How can a binder grip a surface that is mostly charge? This site on a transcription initiation protein from Actinomycetes is crowded with glutamates and aspartates, with arginines and a lysine close by and few hydrophobic side chains. Every charged group that a binder covers gives up some of its water, and something must repay that cost.

The target sequence: MRYMLLICVDDAVEVAPEERSAEPWVEEMQRRGVRRDGSRLRPGSDATTVRLQAGEVVLSDGPFAETKEQIAGYDVIECEDLDEAIEVASKHPVAKFGAIEVRPFWEE

The starting binder, a nanobody: QVQLVESGGGLVRTGGSLRLSCAASGSSFGFGSFKWYRQAPGLQREWIATIYRSGENKYASSVEGRFTGSRENEETVYLYLNNLEPEDTAVYYCEVFPRGGVRAYWGQGTQVTVSS

The two are predicted to dock like this:
């Protein structure tokens, strides 16, 4: 089953660069055949939100929701079940100072 | 409480074979996949295999083709180590994240020593 990991951080929380690095986690999860895709995203201040209202495009600067922790990256993982997905997410460095949302894909 | 016990390690010559066992107990909701790791002296612990309930197992490239995993039941898995080489010398660990659980569990490990 596939899961999206939404990697969420609070930009106000200072973390040493080596404590933020996900490279060892990425390497291990690729070796395990679990991580299929992923990337860092630019900060929420670089986001643009798009809506269609009364037939017209409406744009807002920033993310669709203002939250303390913002999406800073994503990973797509292939796991046996949610328990494996939680184990994989718990080993990600951001789990220690931010949050990781595990969201299953529709697998029809 | 969840417990894992690895066994089957020992001393073998280069080219030899061993069967490692991992037995888990103490989960009301059962166990999912089992993972095998090894740690050679002075090195970091290395993932080597994942044993799925489906039987479609995954292996690290360093052991693929030589090591084969199998699952006897929900609580017991094996790792068959074939064509062993001195660099396979390590303590071998089993890991499981129980279904509905909040942490991973490890056994105490079993020593494999491959002599030339």
């Amino acid at each position: 089953m596939r899961y999206m990991l939404l990697i969420c951080v609070d930009d106000a929380v200072e973390v040493a660069p080596e404590e933020r690095s996900a490279e060892p986690w990425v390497e291990e999860m690729q070796r395990r055949g679990v991580r299929r895709d992923g990337s860092r995203l630019r900060p929420g201040s670089d986001a643009t939100t798009v809506r269609l209202q009364a037939g017209e495009v409406v744009l807002s600067d920033g993310p669709f929701a203002e939250t303390k922790e913002q999406i800073a990256g994503y990973d797509v993982i292939e796991c046996e079940d949610l328990d494996e997905a939680i184990e994989v997410a718990s080993k990600h460095p951001v789990a220690k100072f931010g949050a990781i949302e595990v969201r299953p894909f529709w697998e029809e | 409480q969840v417990q894992l016990v690895e066994s089957g390690g020992g001393l073998v010559r280069t080219g030899g074979s061993l069967r490692l066992s991992c037995a888990a107990s103490g989960s009301s909701f059962g166990f999912g996949s089992f993972k095998w790791y090894r740690q050679a002296p002075g090195l970091q612990r290395e993932w080597i295999a994942t044993i799925y309930r489906s039987g479609e197992n995954k292996y690290a490239s360093s052991v693929e083709g030589r090591f084969t995993g199998s699952r006897e039941n929900e609580e017991t898995v094996y790792l068959y180590l074939n064509n062993l080489e001195p660099e396979d010398t390590a303590v071998y660990y089993c890991e499981v994240f129980p279904r509905g659980g909040v942490r991973a569990y490890w056994g105490q490990g079993t020593q494999v020593t491959v002599s030339s």

All structures and binding effects described here are predicted by computation, and none has been measured. Residues are numbered sequentially along each chain, without an antibody numbering scheme. Every substitution is in the binder, and each mutant is built from and compared with the best design so far, called the incumbent.

In the binder's CDR3 loop, Glu95 forms a salt bridge with target Lys91 while lying near the like-charged Glu87, and the Gly100 backbone hydrogen-bonds to target Asp83. True or false: p.Glu95Leu with p.Gly100Asn weakens predicted binding? True. The mutant cannot be placed on the target with confidence. Losing the salt bridge is a plausible cause, though the two substitutions cannot be separated.

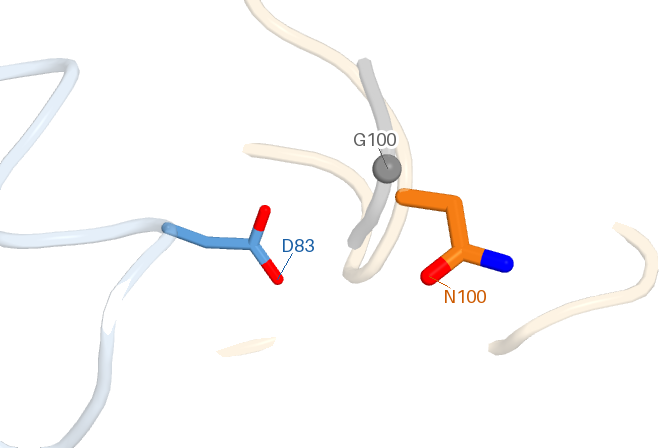
The p.Gly100Asn substitution near target Asp83, overlaid on the earlier pose, with old side chains gray, new ones orange and target residues blue. Only one of the repeated predictions is pictured each time, with dashes for its possible hydrogen bonds; the discussion ignores those that don't recur across predictions.

Binder Phe97, also in CDR3, rests against target Ile86 and Glu87, while Gly100 bonds to target Asp83. Is p.Phe97Tyr with p.Gly100Arg harmful or helpful to the modelled complex? Harmful. No reliable binding geometry emerges. The added hydroxyl may be awkward to bury, or the loop may miss glycine's flexibility.

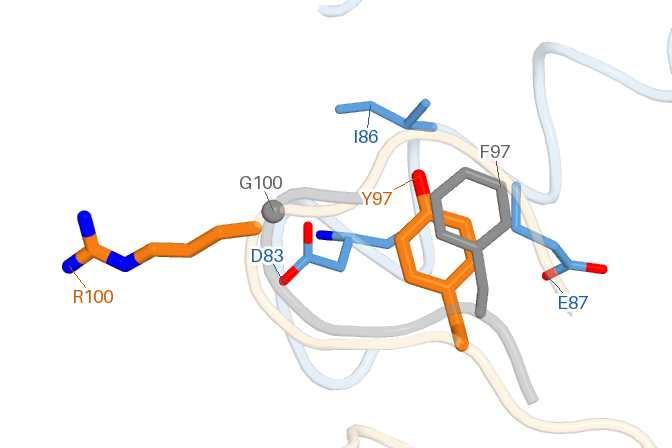
The p.Phe97Tyr and p.Gly100Arg substitutions on the earlier pose, with target Asp83, Ile86 and Glu87.

Would p.Phe97Pro alone, replacing the aromatic ring that lies on target Ile86 and Glu87, be a step backward? Yes, predicted binding worsens. The mutant's position is uncertain, but in this sequence proline apparently fails to make up for the ring's packing.

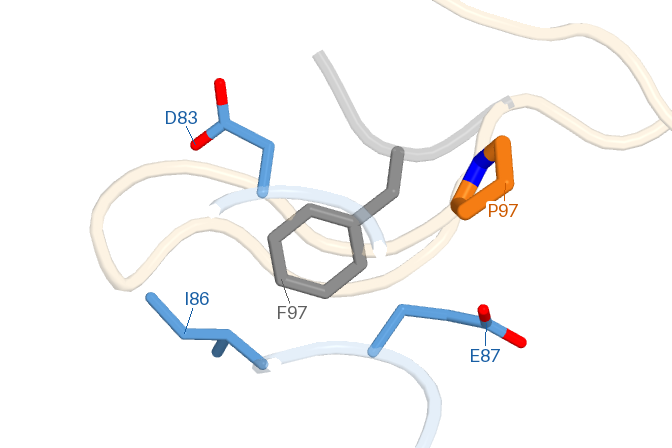
The p.Phe97Pro substitution on the earlier pose, with target Asp83, Ile86 and Glu87.

Binder Glu95 pairs with target Lys91, and Pro98 in CDR3 only grazes target Asp83. Does p.Glu95Gln with p.Pro98His sacrifice binding strength? Yes, predicted strength is lost, and no dependable contacts can be read. Glutamine removes the repulsion from target Glu87 but also the salt bridge, which may matter more. The histidine could contribute too.

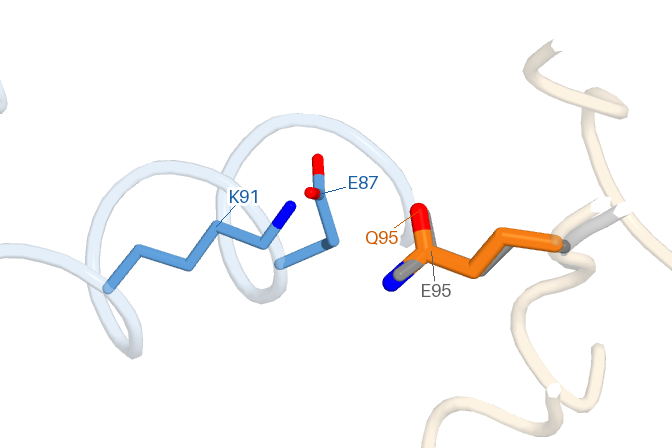
The p.Glu95Gln substitution beside target Glu87 and Lys91.

Tyr52 in the binder's CDR2 lies against target Glu80 and Glu84, hydrogen-bonding to the latter. Binder Pro98 brushes target Asp83, and Gly100 bonds to it. True or false: combining p.Tyr52Arg, p.Pro98Met and p.Gly100Asp makes a weaker binder? True, by prediction. The model settles on no clear arrangement. A new carboxylate near target Asp83 could be repelled, but any of the three might be responsible.

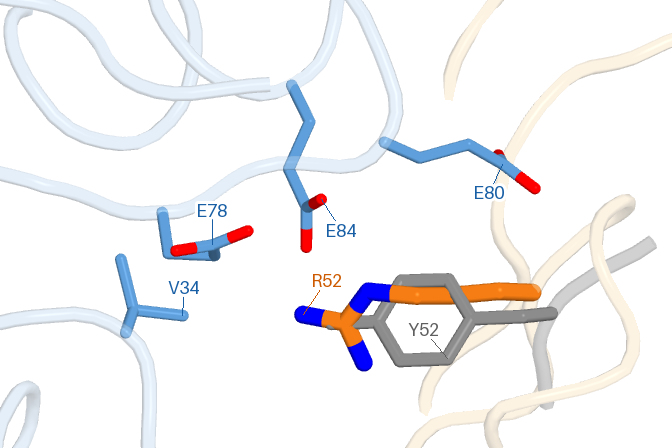
The p.Tyr52Arg substitution on the earlier pose, with target Val34, Glu78, Glu80 and Glu84.

Binder Ser33 in CDR1 lightly touches target Glu80 and Glu84. In CDR3, Phe97 covers target Ile86 and Glu87, and Arg99 just reaches target Asp83. Are p.Ser33Gly, p.Phe97Trp and p.Arg99Tyr together harmful or helpful? They are predicted to be harmful. Without a trustworthy structure, tryptophan's bulk and the loss of a positive charge near an acidic patch are only suspects.

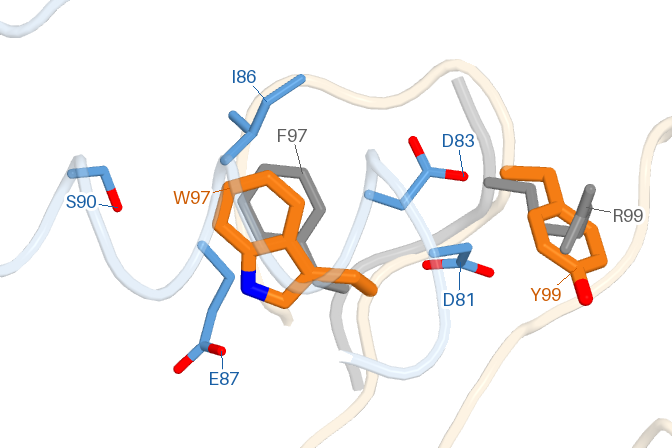
The p.Phe97Trp and p.Arg99Tyr substitutions on the earlier pose, near target Asp83, Ile86 and Glu87.

Phe29 and Phe31 in CDR1 and Gly55 in CDR2 have no lasting contact with the target. Would p.Phe29Leu, p.Phe31Tyr and p.Gly55Arg set the binder back? Yes, computed binding worsens. The mutant has no well-defined placement, and the contacts do not explain the loss. A change in loop shape is one possibility.

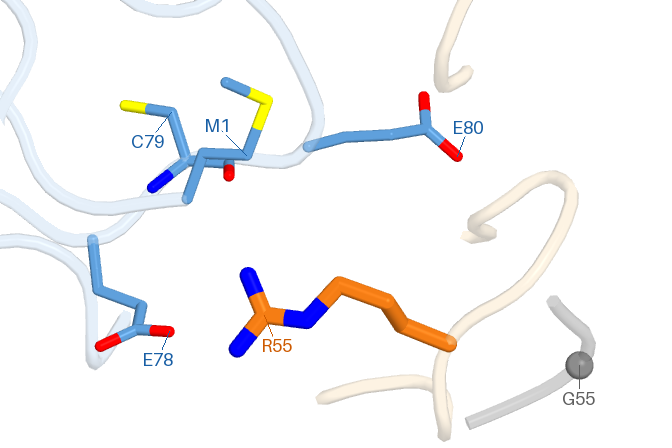
The p.Gly55Arg substitution on the earlier pose, near target Glu78, Cys79 and Glu80.

Lys35 in CDR1 presses against target Arg32 and Glu87, facing a like charge in the first and forming a salt bridge with the second. Does p.Lys35Leu sacrifice binding strength? No, predicted strength improves, and this mutant becomes the incumbent. Leucine keeps the packing against target Arg32. Relief from repulsion, and from partly burying a charge, probably outweighs the lost salt bridge.

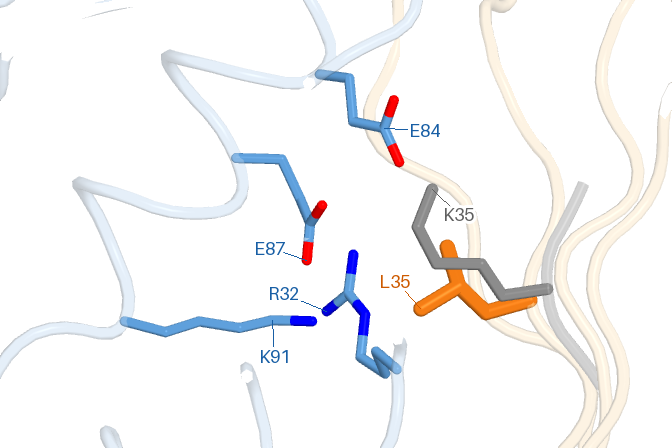
The p.Lys35Leu substitution among target Arg32, Glu84, Glu87 and Lys91.

Binder Tyr52 contacts target Glu80 and Glu84, whereas Glu56, also in CDR2, has no steady partner on the target. True or false: p.Tyr52Arg with p.Glu56Lys weakens binding? False, predicted binding is stronger, and both are carried forward. Arg52 lies against target Glu80 and forms a salt bridge with Glu84. Binder Ser33 gains a hydrogen bond to that same glutamate, while binder Lys58 loses one to the backbone of target Gly33. Lys56 makes no steady contact but may improve long-range attraction, so the credit belongs to the pair. The earlier loss with Arg52 may reflect the different residues that accompany it there.

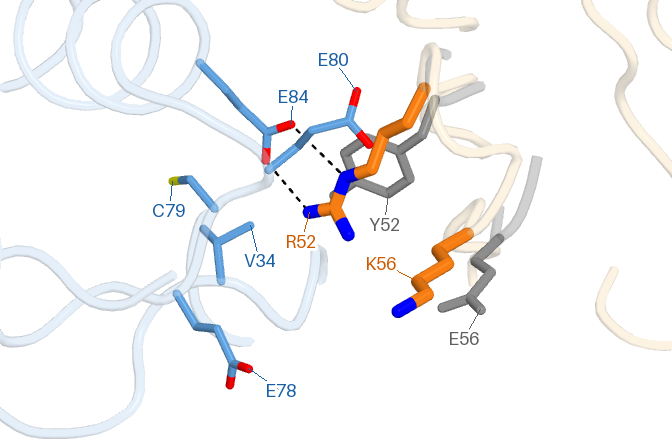
The p.Tyr52Arg and p.Glu56Lys substitutions with target Glu78, Glu80 and Glu84.

In this incumbent, Ser33 hydrogen-bonds to target Glu84, Ser54 in CDR2 holds target Glu80 through both backbone and side chain, and Phe97 still covers target Ile86 and Glu87. Do p.Ser33Gln, p.Ser54Ala and p.Phe97Tyr harm or help the modelled complex? They harm it greatly, leaving no credible pose. Alanine lacks serine's hydroxyl and glutamine may be too long for the same bond, although the tyrosine could share the blame.

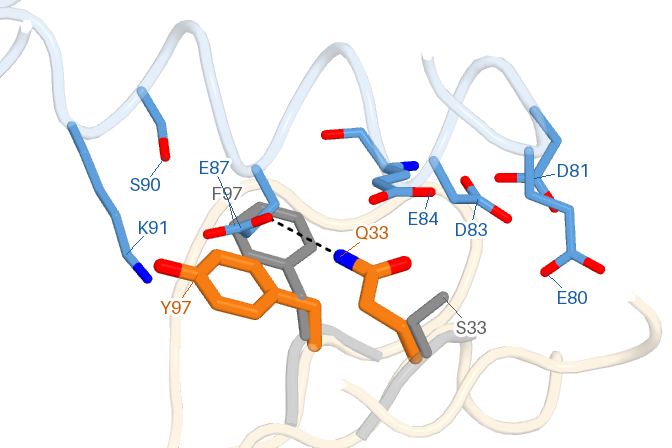
The p.Phe97Tyr and p.Ser33Gln substitutions near target Glu80, Asp83, Glu84 and Glu87.

Binder Leu35 now leans on target Glu87, Arg52 engages target Glu80 and Glu84, and Arg99 lies against target Asp83 in a salt bridge. Would p.Leu35Lys, p.Arg52Leu and p.Arg99Tyr be a step backward? Yes, predicted binding is far worse, and the geometry is unresolved. The likely reason is that two salt bridges disappear just as a positive charge returns beside target Arg32.

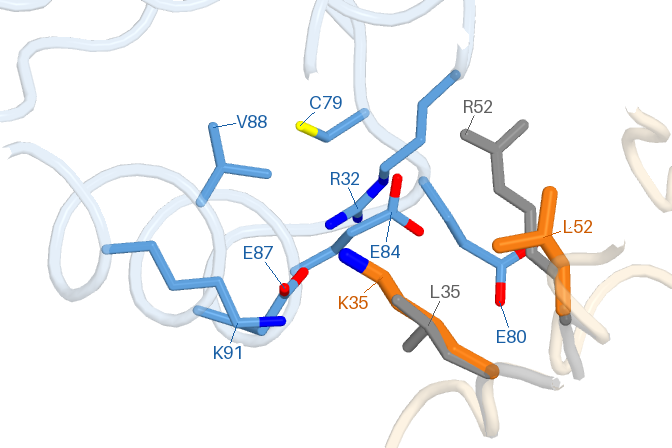
The p.Arg52Leu and p.Leu35Lys substitutions on the earlier pose, near target Arg32, Glu80, Glu84 and Glu87.

Does p.Arg99Leu alone, replacing the binder arginine paired with target Asp83, sacrifice binding strength? Yes, computed strength falls. Leucine still sits against the aspartate but cannot form a salt bridge, which suggests that this position needs charge as well as contact.

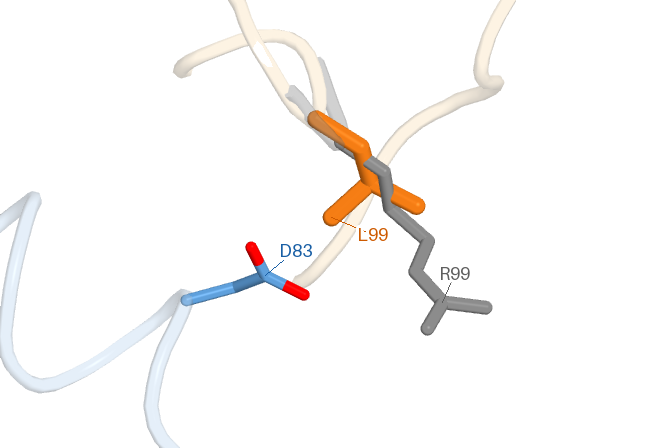
The p.Arg99Leu substitution beside target Asp83.

Arg53 in CDR2 bonds through its backbone to target Glu80. Binder Phe97 meets target Ile86 and Glu87, and Gly100 now only skims target Asp83. True or false: p.Arg53His, p.Phe97His and p.Gly100Met together weaken binding? True, it is predicted to weaken. His53 keeps the backbone bond and Met100 remains marginal, but His97 reaches only target Glu87. Binder Ser33 also loses its hydrogen bond, and Arg99 its packing on target Asp83. These scattered losses may add up.

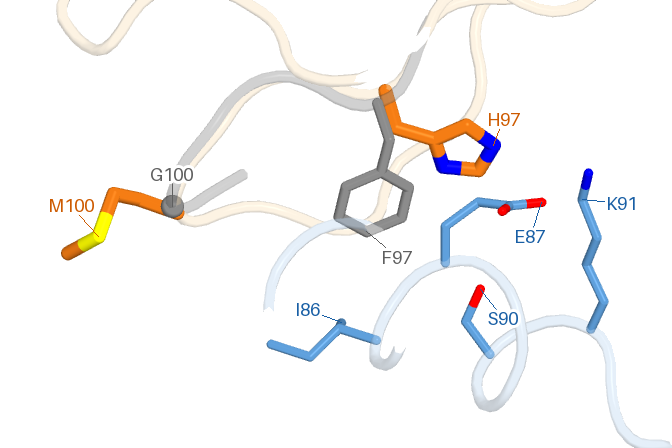
The p.Phe97His and p.Gly100Met substitutions with target Ile86, Glu87, Ser90 and Lys91.

Binder Leu35 rests on target Glu87. Is p.Leu35Met harmful or helpful to the predicted complex? Harmful. Methionine touches the same residue, so the contacts offer no explanation. Perhaps branched leucine fits better than a longer, more flexible chain.

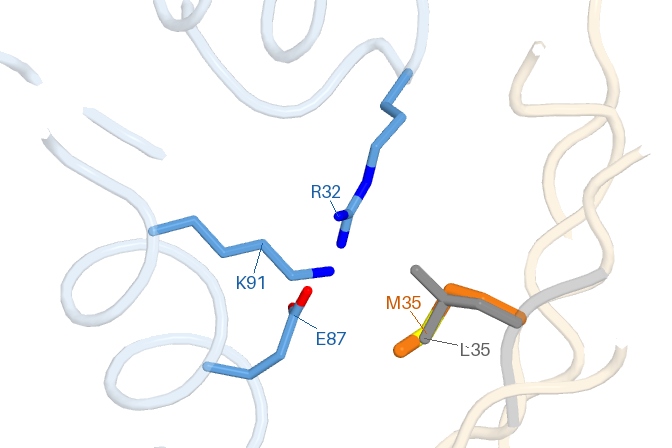
The p.Leu35Met substitution among target Arg32, Glu87 and Lys91.

Would p.Gly100Asn alone, at a binder position that hardly reaches target Asp83, be a step backward? No, in the prediction it is more like standing still, and the incumbent stays. Asparagine finds no regular partner on the target, so there seems little to gain or lose.

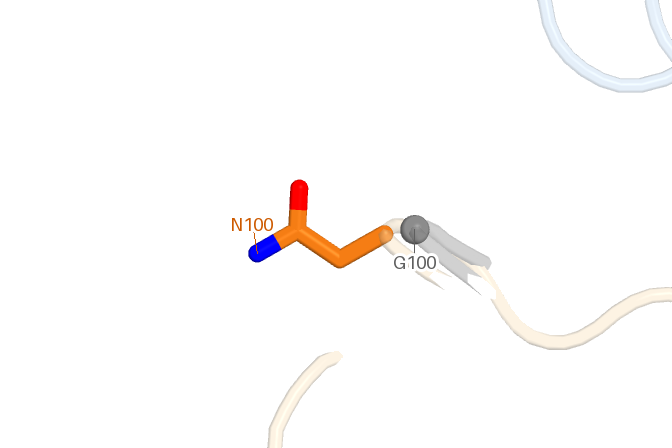
The p.Gly100Asn substitution, with no target residue near enough to draw.

In CDR3, Phe97 lies on target Ile86 and Glu87, Gly100 grazes target Asp83, and Ala104 has no consistent contact. Do p.Phe97Pro, p.Gly100Asn and p.Ala104Leu sacrifice binding strength? No, predicted strength improves greatly, and this mutant becomes the incumbent. Pro97 nestles against target Asp83 and Glu87, and binder Pro98 gains contact with that glutamate, while framework Trp47 loses touch with target Arg31. Neither Asn100 nor Leu104 steadily contacts the target. Two adjacent prolines may stiffen the loop in a shape that suits the target helix. Yet p.Phe97Pro alone is unfavorable in the starting design, and p.Gly100Asn alone is neutral, so any benefit from proline seems to depend on its companions or on the substitutions already in place.

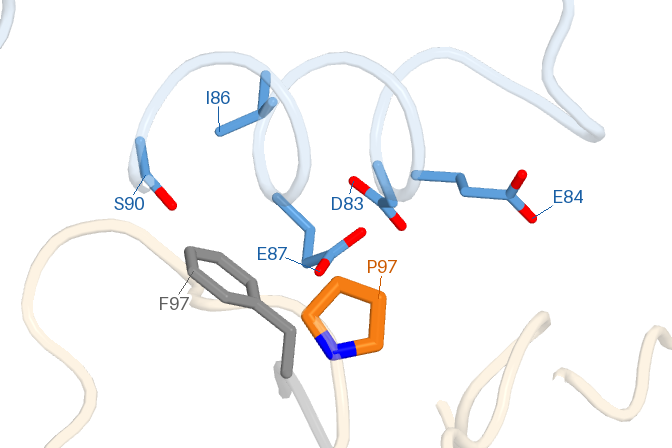
The p.Phe97Pro substitution with target Asp83, Glu84, Ile86, Glu87 and Ser90.

This mutant is the best design overall, carrying p.Lys35Leu, p.Tyr52Arg, p.Glu56Lys, p.Phe97Pro, p.Gly100Asn and p.Ala104Leu. It is predicted to bind far better than the starting nanobody, with moderate confidence in the modelled interface.

Its sequence: QVQLVESGGGLVRTGGSLRLSCAASGSSFGFGSFLWYRQAPGLQREWIATIRRSGKNKYASSVEGRFTGSRENEETVYLYLNNLEPEDTAVYYCEVPPRNGVRLYWGQGTQVTVSS

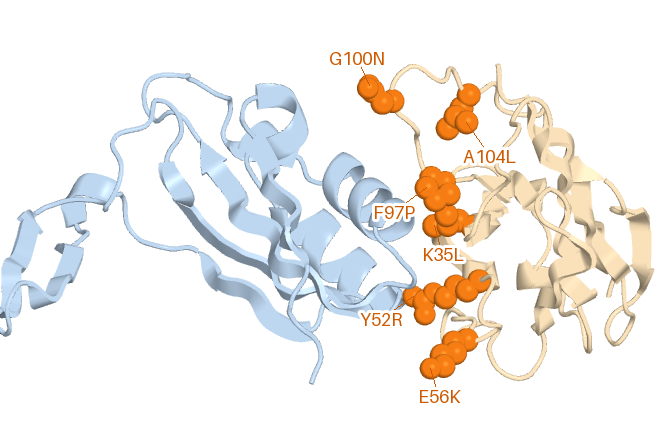
The whole final complex, with the target pale blue, the binder pale orange and side chains that differ from the start as orange spheres.

Against this target, the predictions favor positive charge aimed at particular carboxylates: binder Arg52 at target Glu84, and binder Arg99 at target Asp83, the latter supported by a single substitution. Small hydrogen-bonding groups surround these pairs, with binder Ser33 meeting target Glu84, and binder Ser54 and the Arg53 backbone holding target Glu80. Where the target's charges are mixed, between its Arg32 and Glu87, binder position 35 does better with leucine than with lysine or methionine. Binder Glu95 and framework Tyr37 engage target Lys91, and framework Trp47 rests on target Arg32. Prolines at binder positions 97 and 98 supply compact packing against the helix, though Pro97 is favored only in the final combination.

The predictions argue against a positive charge beside target Arg32 and against removing the charge at binder position 99. More tentatively, since these changes come in groups, they discourage neutralizing binder Glu95, replacing the hydrogen-bonding serines, or putting tyrosine, tryptophan or histidine at binder position 97.